User: How does an antibody grip a site where small hydrophobic side chains on helices lie among charged residues and polar loops? The target is a BON domain protein from Collimonas fungivorans.

Target sequence: MAGNPPSAAVSTAVDDSIITAKVKAGLLHSGDLKNLDLQVQTQNHEVTLSGFADNRAQVDTSIVVAKAVDRVTSVVNHIVIKK

Starting Fv: VH: EVQLVQSGAEVKKPGASVKVSCKASGYLFFLSNTYWVRQAPGQGLEWIGEIDIFLRVTNFNEKFKSRATLTVDTSTSTAYLELSSLRSEDTAVYYCAREYAMAYWGQGTLVTVSS VL: DIQMTQSPSSLSASVGDRVTITCKASQNIDKWLAWFQQKPGKAPKGLIYSATKLQSGVPSRFSGSGSGTDFTLTISSLQPEDFATYYCQQTDSSNVTFGQGTKVEIK

Predicted starting complex, target first:
């Protein structure tokens, strides 16, 4: 850590943590989404969204929020729409 | 969907300052970075710096670090570049860009520095 | 600073040709490379990000390849609207840098 600049490989773990925080913040600021129990996991700049939504519009909005975050390269949708 | 509208052209004298605005429309302003790039006449693209609103972090090209200031006004979804101590070689089109890999660009602002 | 060197600096090609532009980084930048198209008098437009991923709305004749230090932009069948200058860009370091540009002229 000390004395060496971060490499691309070391930066991936830091990026993933920041991405997760930003996606979670975006979901909380979206009134449609803030009451949903959504989970956010980021690995190698890929965001996986899971949990439950009431309708397709909420799913689509969640994906839009995740894609707006810098350095996100893909979003995987595992959100289940409740009956 | 994201549209970036920049302020109009400016003519300045050497030694003055200029402040270019970049108003974003569309999505949540705080989630993405704003990047600033310039292009002198007939030249390539030169990165000036970027601001991460969420982290409150600014990164600059060392060339501009002492003269450039990047700010945001979240209430108006507007980012600003201020460049001081202008010289004739600062004549360029100044662009803002947003989202990862500079996916969306403003229309550009021509700043002309002449005596 | 990471230097980005494009080759060639300019080229002339006919409609329908396959065009290849290369970009070389002075150090390993993994996949953190983007390609831009700029037409005269216009702002740049993003084409490719993360070395290989196509931006939304970009025609499929554009593709990117490479990782590490050597990257390629390919236009599989050149169209009249592809007359432009193309730039590569690295975002691996906190100091973003662009290649010097490649001007593509259509005969």

Advisor: It has to cover the nonpolar surface while accommodating the charges. Every structure and outcome here is a computed prediction, with no experiment behind it. Numbering is sequential along each chain; binder residues carry VH or VL, and the others belong to the target.

Initially, VH F30, L31, F54 and L55 cover the helix running through target I18 to H29, and VH D52 pairs with K22. VH N33, Y35 and Y100 gather around target D70, while VL meets H45, R71 and T73. This design is the first reference.

User: Summarise what VH Y100Q with VL W32H does to binding.

Advisor: Predicted binding is essentially unaltered, so the reference stays. In CDR-H3, glutamine trades tyrosine's contacts with D70 and R71 for a hydrogen bond to the V72 backbone. VL H32 keeps H45 but loses T73. The new bond may offset some of the losses.

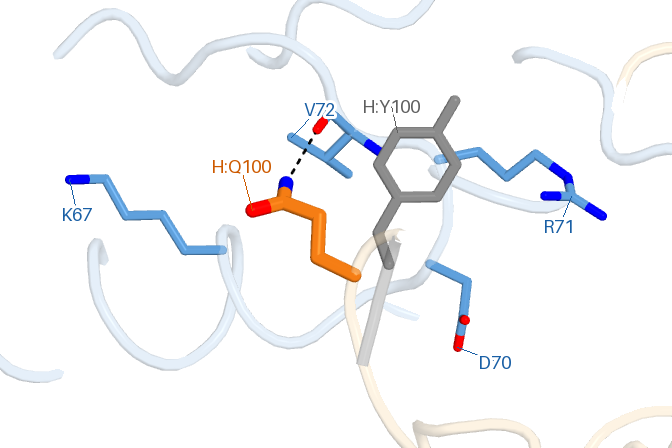
VH Y100Q near K67, D70, R71 and V72, with the old side chain gray, the new orange and target residues blue. These views use one predicted model apiece and draw its polar contacts as dashes; the text goes by what most predictions agree on, which may be fewer bonds.

User: Does VH L55I with VL T91F lose or gain affinity?

Advisor: It loses heavily in predicted affinity. In the reference, VH L55 rests against I18 and VL T91 makes a backbone hydrogen bond with R71. The candidate cannot be placed reliably, so contacts cannot show which change hurts.

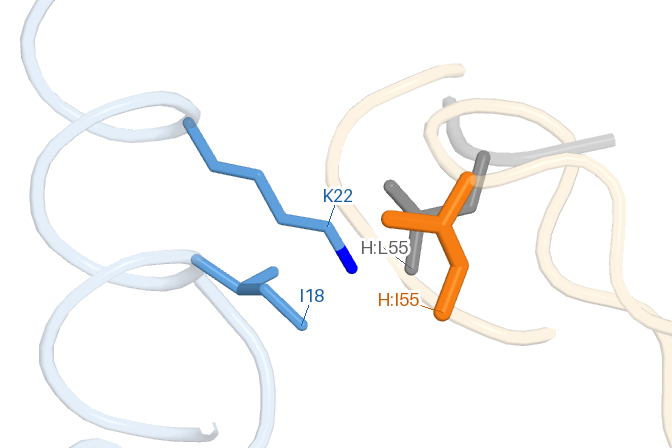
VH L55I beside I18 and K22.

User: Any binding benefit from VH S32L with VH Y100F?

Advisor: Yes, a predicted benefit, and this becomes the reference. In CDR-H1, leucine settles against A68, which serine only grazes. The pose shifts, and phenylalanine gives up tyrosine's steady hold on D70 and R71. Neither change can be credited alone.

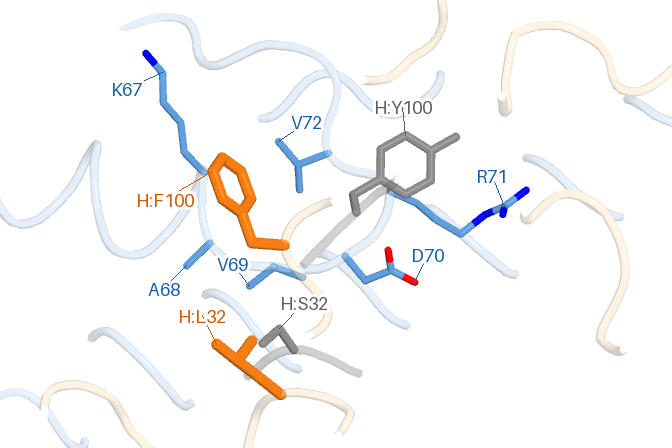
VH Y100F and VH S32L with target K67 through V72.

User: What is the consequence of VH N33L with VL W32D?

Advisor: Greatly reduced predicted binding, with no dependable pose. VH N33 only brushes K22 in the reference, but VL W32 spreads across H45, R71 and T73. Losing that broad ring is a plausible cost, though the leucine may also contribute.

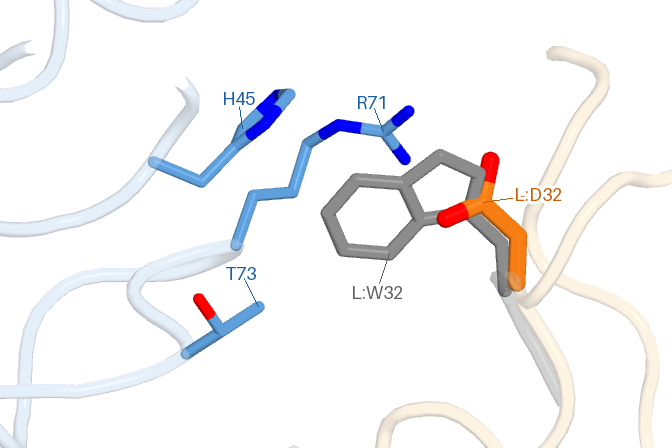
VL W32D laid onto the earlier pose, near H45, R71 and T73.

User: Does affinity rise or fall with VH F30P and VH L32F?

Advisor: It is predicted to fall steeply. The replaced residues touch H29 and A68 respectively, and no trustworthy complex emerges. Proline could distort CDR-H1, or the larger ring could crowd it.

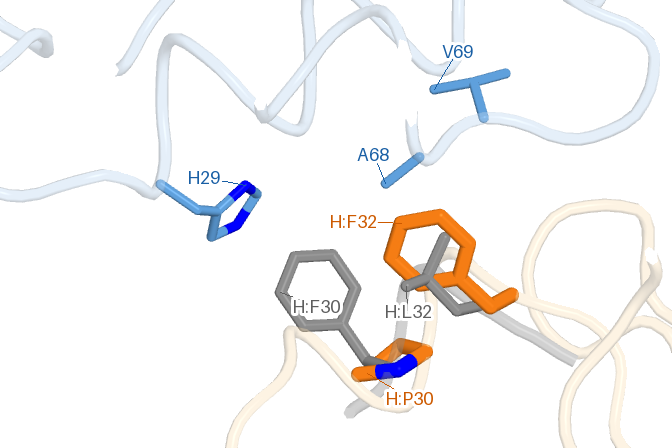
VH L32F and VH F30P near H29, A68 and V69.

User: Any benefit from VH E99I?

Advisor: Yes, a large predicted benefit, making this the reference. The CDR-H3 glutamate presses a negative charge against D70, whereas isoleucine hardly reaches it, so relief of repulsion is a likely reason. The pose also shifts: VH L28 moves from H29 to V65, VH F30 gains A25, and VH L31 gains G26.

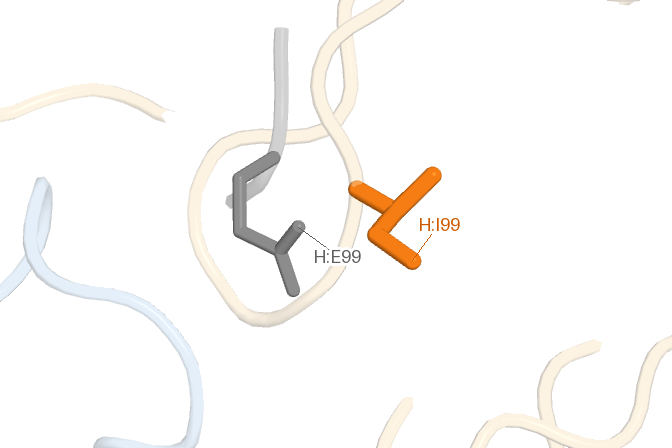
VH E99I, with the old binder laid onto the new pose and no target residue close enough to draw.

User: Summarise the effect of VL V96R.

Advisor: Modelled binding is about the same, and the change is not kept. This CDR-L3 valine has no lasting contact, while arginine approaches the similarly charged R71. A new salt bridge from VL D92 to R71 may balance that repulsion.

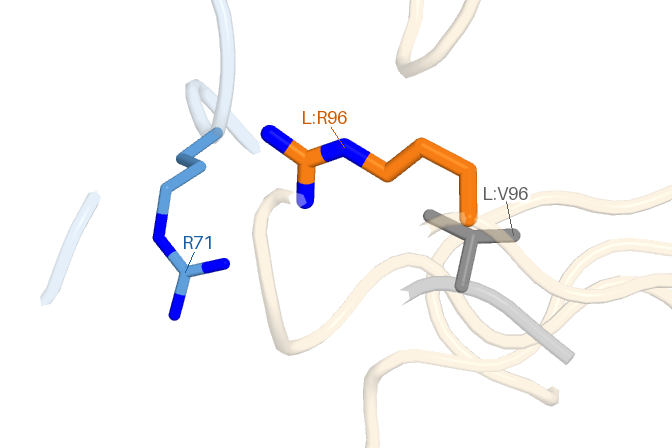
VL V96R beside R71.

User: Does VH D52N lose or gain affinity?

Advisor: It loses a great deal of predicted affinity. The CDR-H2 aspartate forms a salt bridge with K22, which asparagine scarcely touches, and neighboring hydrophobic contacts loosen. Because the two side chains are similar in size, the charge is probably what matters.

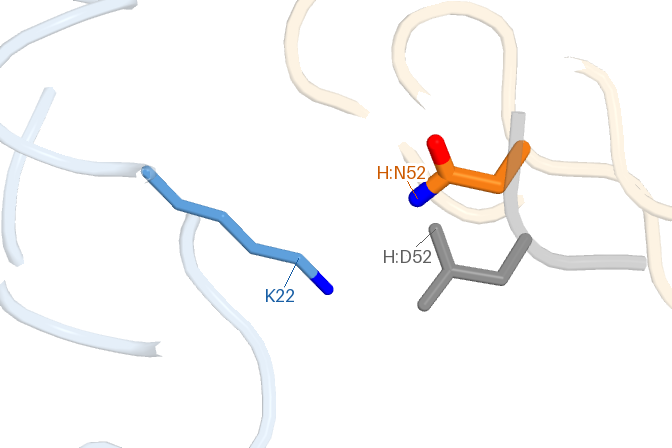
VH D52N beside K22.

User: Any benefit from VH F54V with VH F100K?

Advisor: None, the pair is a major predicted liability. VH F54 spans A21, K22 and A25, while valine reaches only K22. VH F100, which lies against D70 and R71 in the current reference, gives way to a lysine with just a backbone hydrogen bond to D70. Either lost ring could matter.

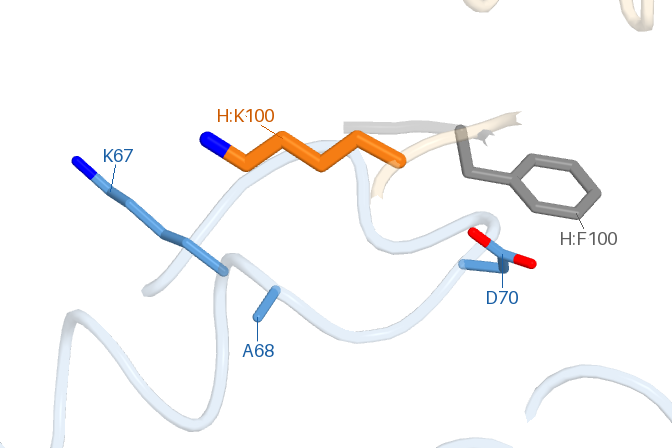
VH F100K near K67, A68 and D70, with the old binder laid onto the new pose.

User: What do VH L28I and VL S50R do together?

Advisor: They sharply reduce predicted binding. VH residue 28 leaves G26 and V65 for H29, and the CDR-L2 arginine bonds to the T73 backbone. The pose shifts, separating VH M102 from K67 and A68, and VL Y49 from T73. The added bond apparently cannot repay the lost packing.

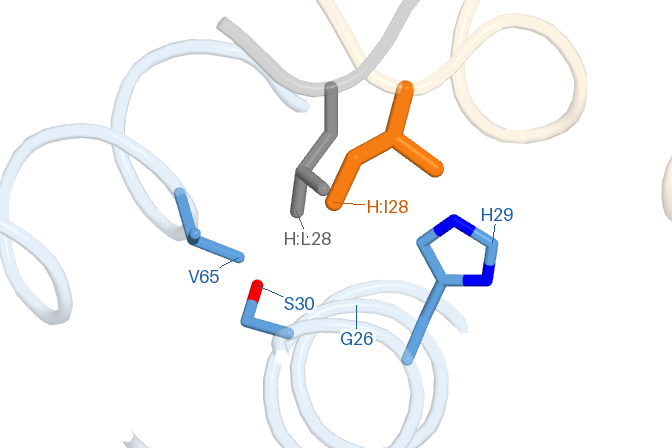
VH L28I near G26, H29, S30 and V65.

User: Is affinity lost or gained with VH M102D?

Advisor: Much is lost, by prediction. This CDR-H3 methionine lies across V64, K67 and A68, whereas aspartate finds no stable contact. Despite the nearby lysine, the patch seems to suit a long nonpolar side chain better than a short acid.

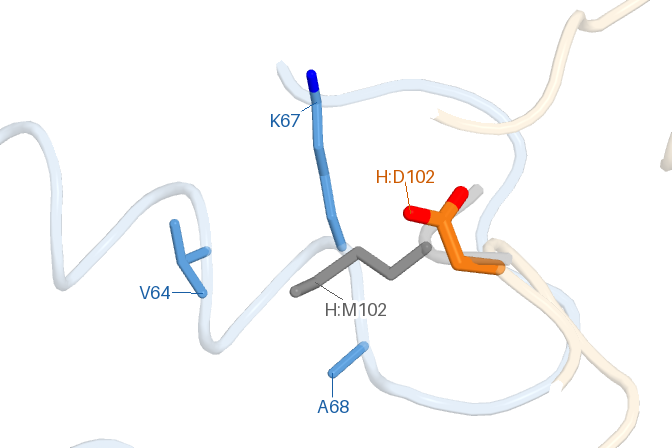
VH M102D near V64, K67 and A68.

User: Any benefit from VH L28Q with VL K53Y?

Advisor: No predicted benefit and no harm, so the reference stands. Glutamine only skims the surface where leucine meets G26 and V65, and tyrosine leans on T73 as lysine does. Both positions seem to allow some variety, unless the effects cancel.

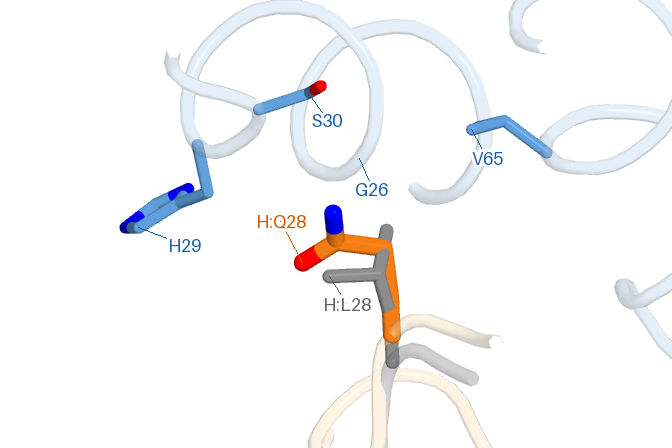
VH L28Q near G26, H29, S30 and V65.

User: Summarise the consequence of VH I99A.

Advisor: Reduced binding is predicted. Both side chains merely graze D70, but with alanine, CDR-H1 loses contacts with V65, A25 and G26. Removing the acid therefore seems only part of isoleucine's value; its bulk may support the neighboring loop.

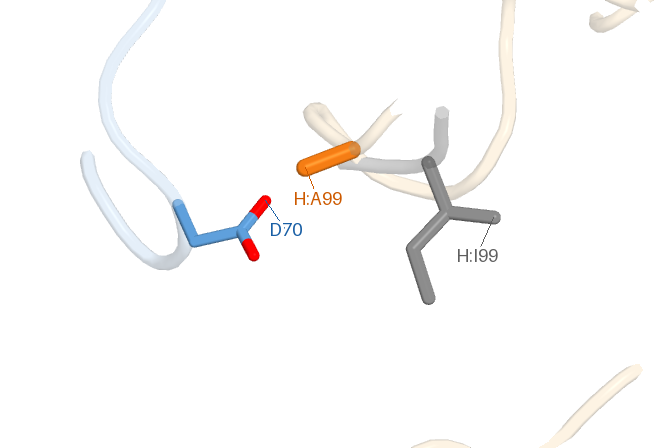
VH I99A near D70, with the old binder laid onto the new pose.

User: Does VH L32F with VH F54L lose or gain affinity?

Advisor: It loses predicted affinity. VH F32 still meets A68, while VH L54 keeps K22 and A25 but misses A21. The pose moves, and VH N33 loses its hydrogen bond to D70. Either change could be responsible.

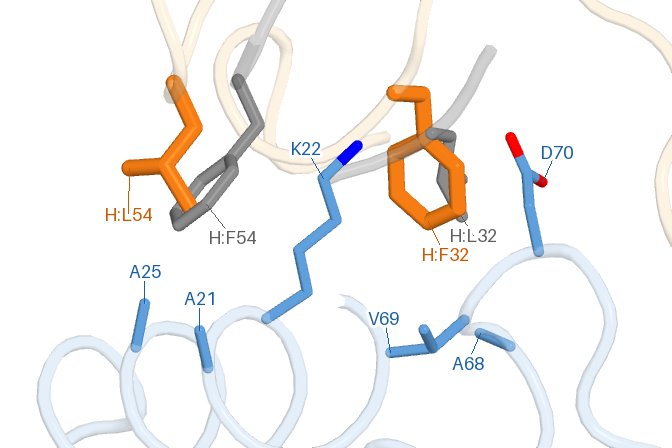
VH F54L and VH L32F with A21, K22, A25, A68, V69 and D70.

User: Any benefit from VH L32A?

Advisor: Yes, a predicted benefit, and it becomes the reference. Alanine touches A68 only lightly, and VH L31 moves onto that residue, leaving K22 and G26. VH F30 gains G26, and VH L28 trades V65 for H29. A smaller side chain may let CDR-H1 settle more comfortably.

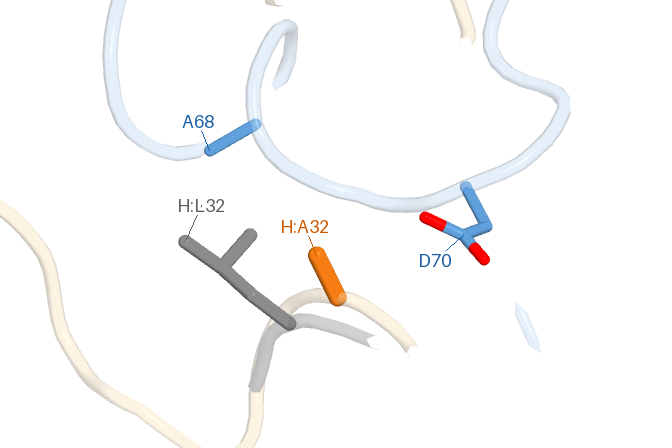
VH L32A near A68 and D70.

User: What is the effect of VH R56G?

Advisor: Computed binding is about unaltered, and arginine stays. Neither residue makes lasting contact from this CDR-H2 position, which probably explains the indifference.

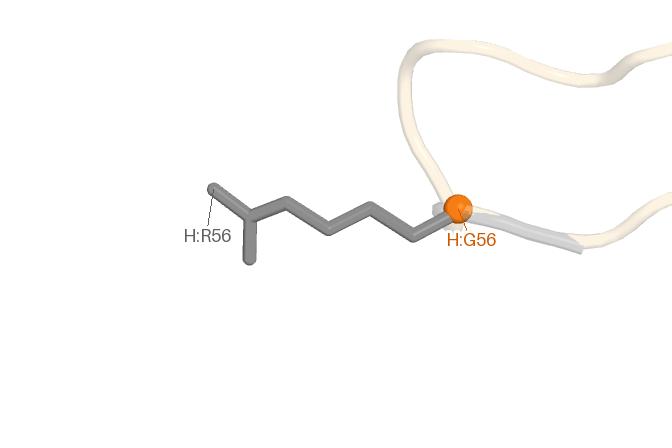
VH R56G, with no target residue close enough to draw.

User: Does affinity rise or fall with VH A32S and VL T91F?

Advisor: It is predicted to fall. Serine brushes A68 and D70 as alanine does, and VL F91 retains the backbone hydrogen bond with R71, so the changed residues' own contacts explain little. Elsewhere, VH R98 loses its hydrogen bond and packing with A68, a possible cause.

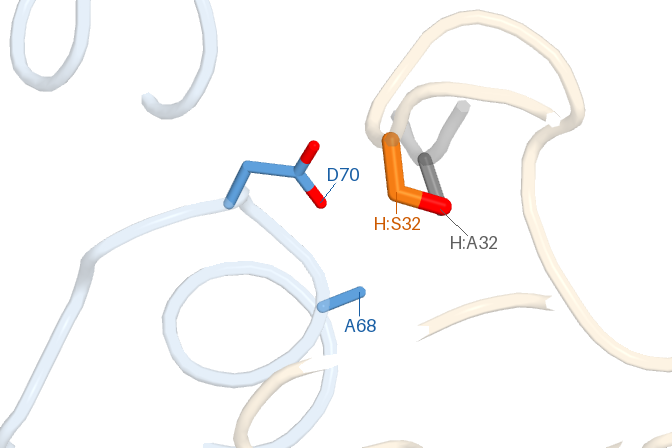
VH A32S near A68 and D70.

User: Any benefit from VH L31Y with VH A101D?

Advisor: None, it is a severe predicted liability with no reliable pose. In the reference, VH L31 nestles against A68 and V69, and VH A101 just reaches K67 and V72. A bulkier ring or a partly buried charge might disrupt that fit.

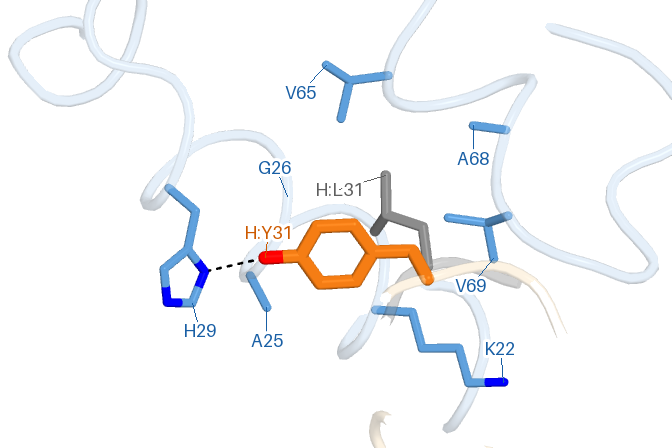
VH L31Y amid K22, A25, G26, H29, V65, A68 and V69.

User: Which design is best overall?

Advisor: The one carrying VH S32A, VH E99I and VH Y100F relative to the start. Its predicted binding is far better, and its interface is confidently modelled.

Final Fv: VH: EVQLVQSGAEVKKPGASVKVSCKASGYLFFLANTYWVRQAPGQGLEWIGEIDIFLRVTNFNEKFKSRATLTVDTSTSTAYLELSSLRSEDTAVYYCARIFAMAYWGQGTLVTVSS VL: DIQMTQSPSSLSASVGDRVTITCKASQNIDKWLAWFQQKPGKAPKGLIYSATKLQSGVPSRFSGSGSGTDFTLTISSLQPEDFATYYCQQTDSSNVTFGQGTKVEIK

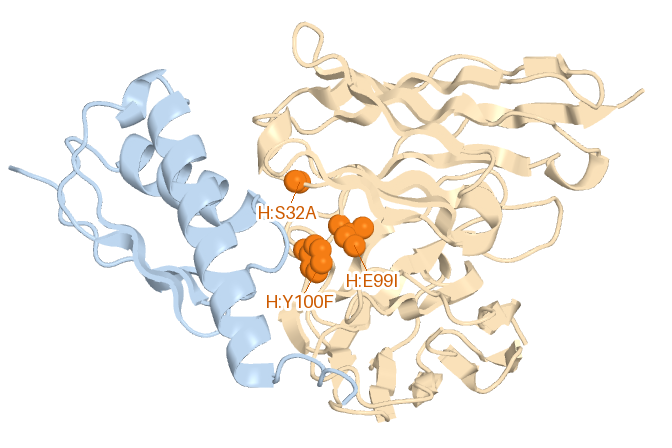
The whole final complex, with the target pale blue, the binder pale orange and side chains differing from the start as orange spheres.

User: What does this target want from a binder?

Advisor: The predictions favor an acid at VH 52 to pair with K22, a long nonpolar side chain at VH 102 over V64, K67 and A68, a bulky uncharged residue at VH 99, and a small alanine at VH 32. Single changes support each of these.

They also appear to favor aromatic rings at VH 30 and VH 54 along the helix bearing A25, leucine at VH 31 against A68 and V69, and a ring at VL 32 near H45, although that evidence comes from paired changes. In the final model, VH N33 and VH Y35 hydrogen-bond with D70, VH F100 covers D70 and R71, and VL side chains surround T73.

The predictions argue against an acid at VH 99 or VH 102, against neutralising VH 52, and against adding a polar contact at the expense of packing across the helices.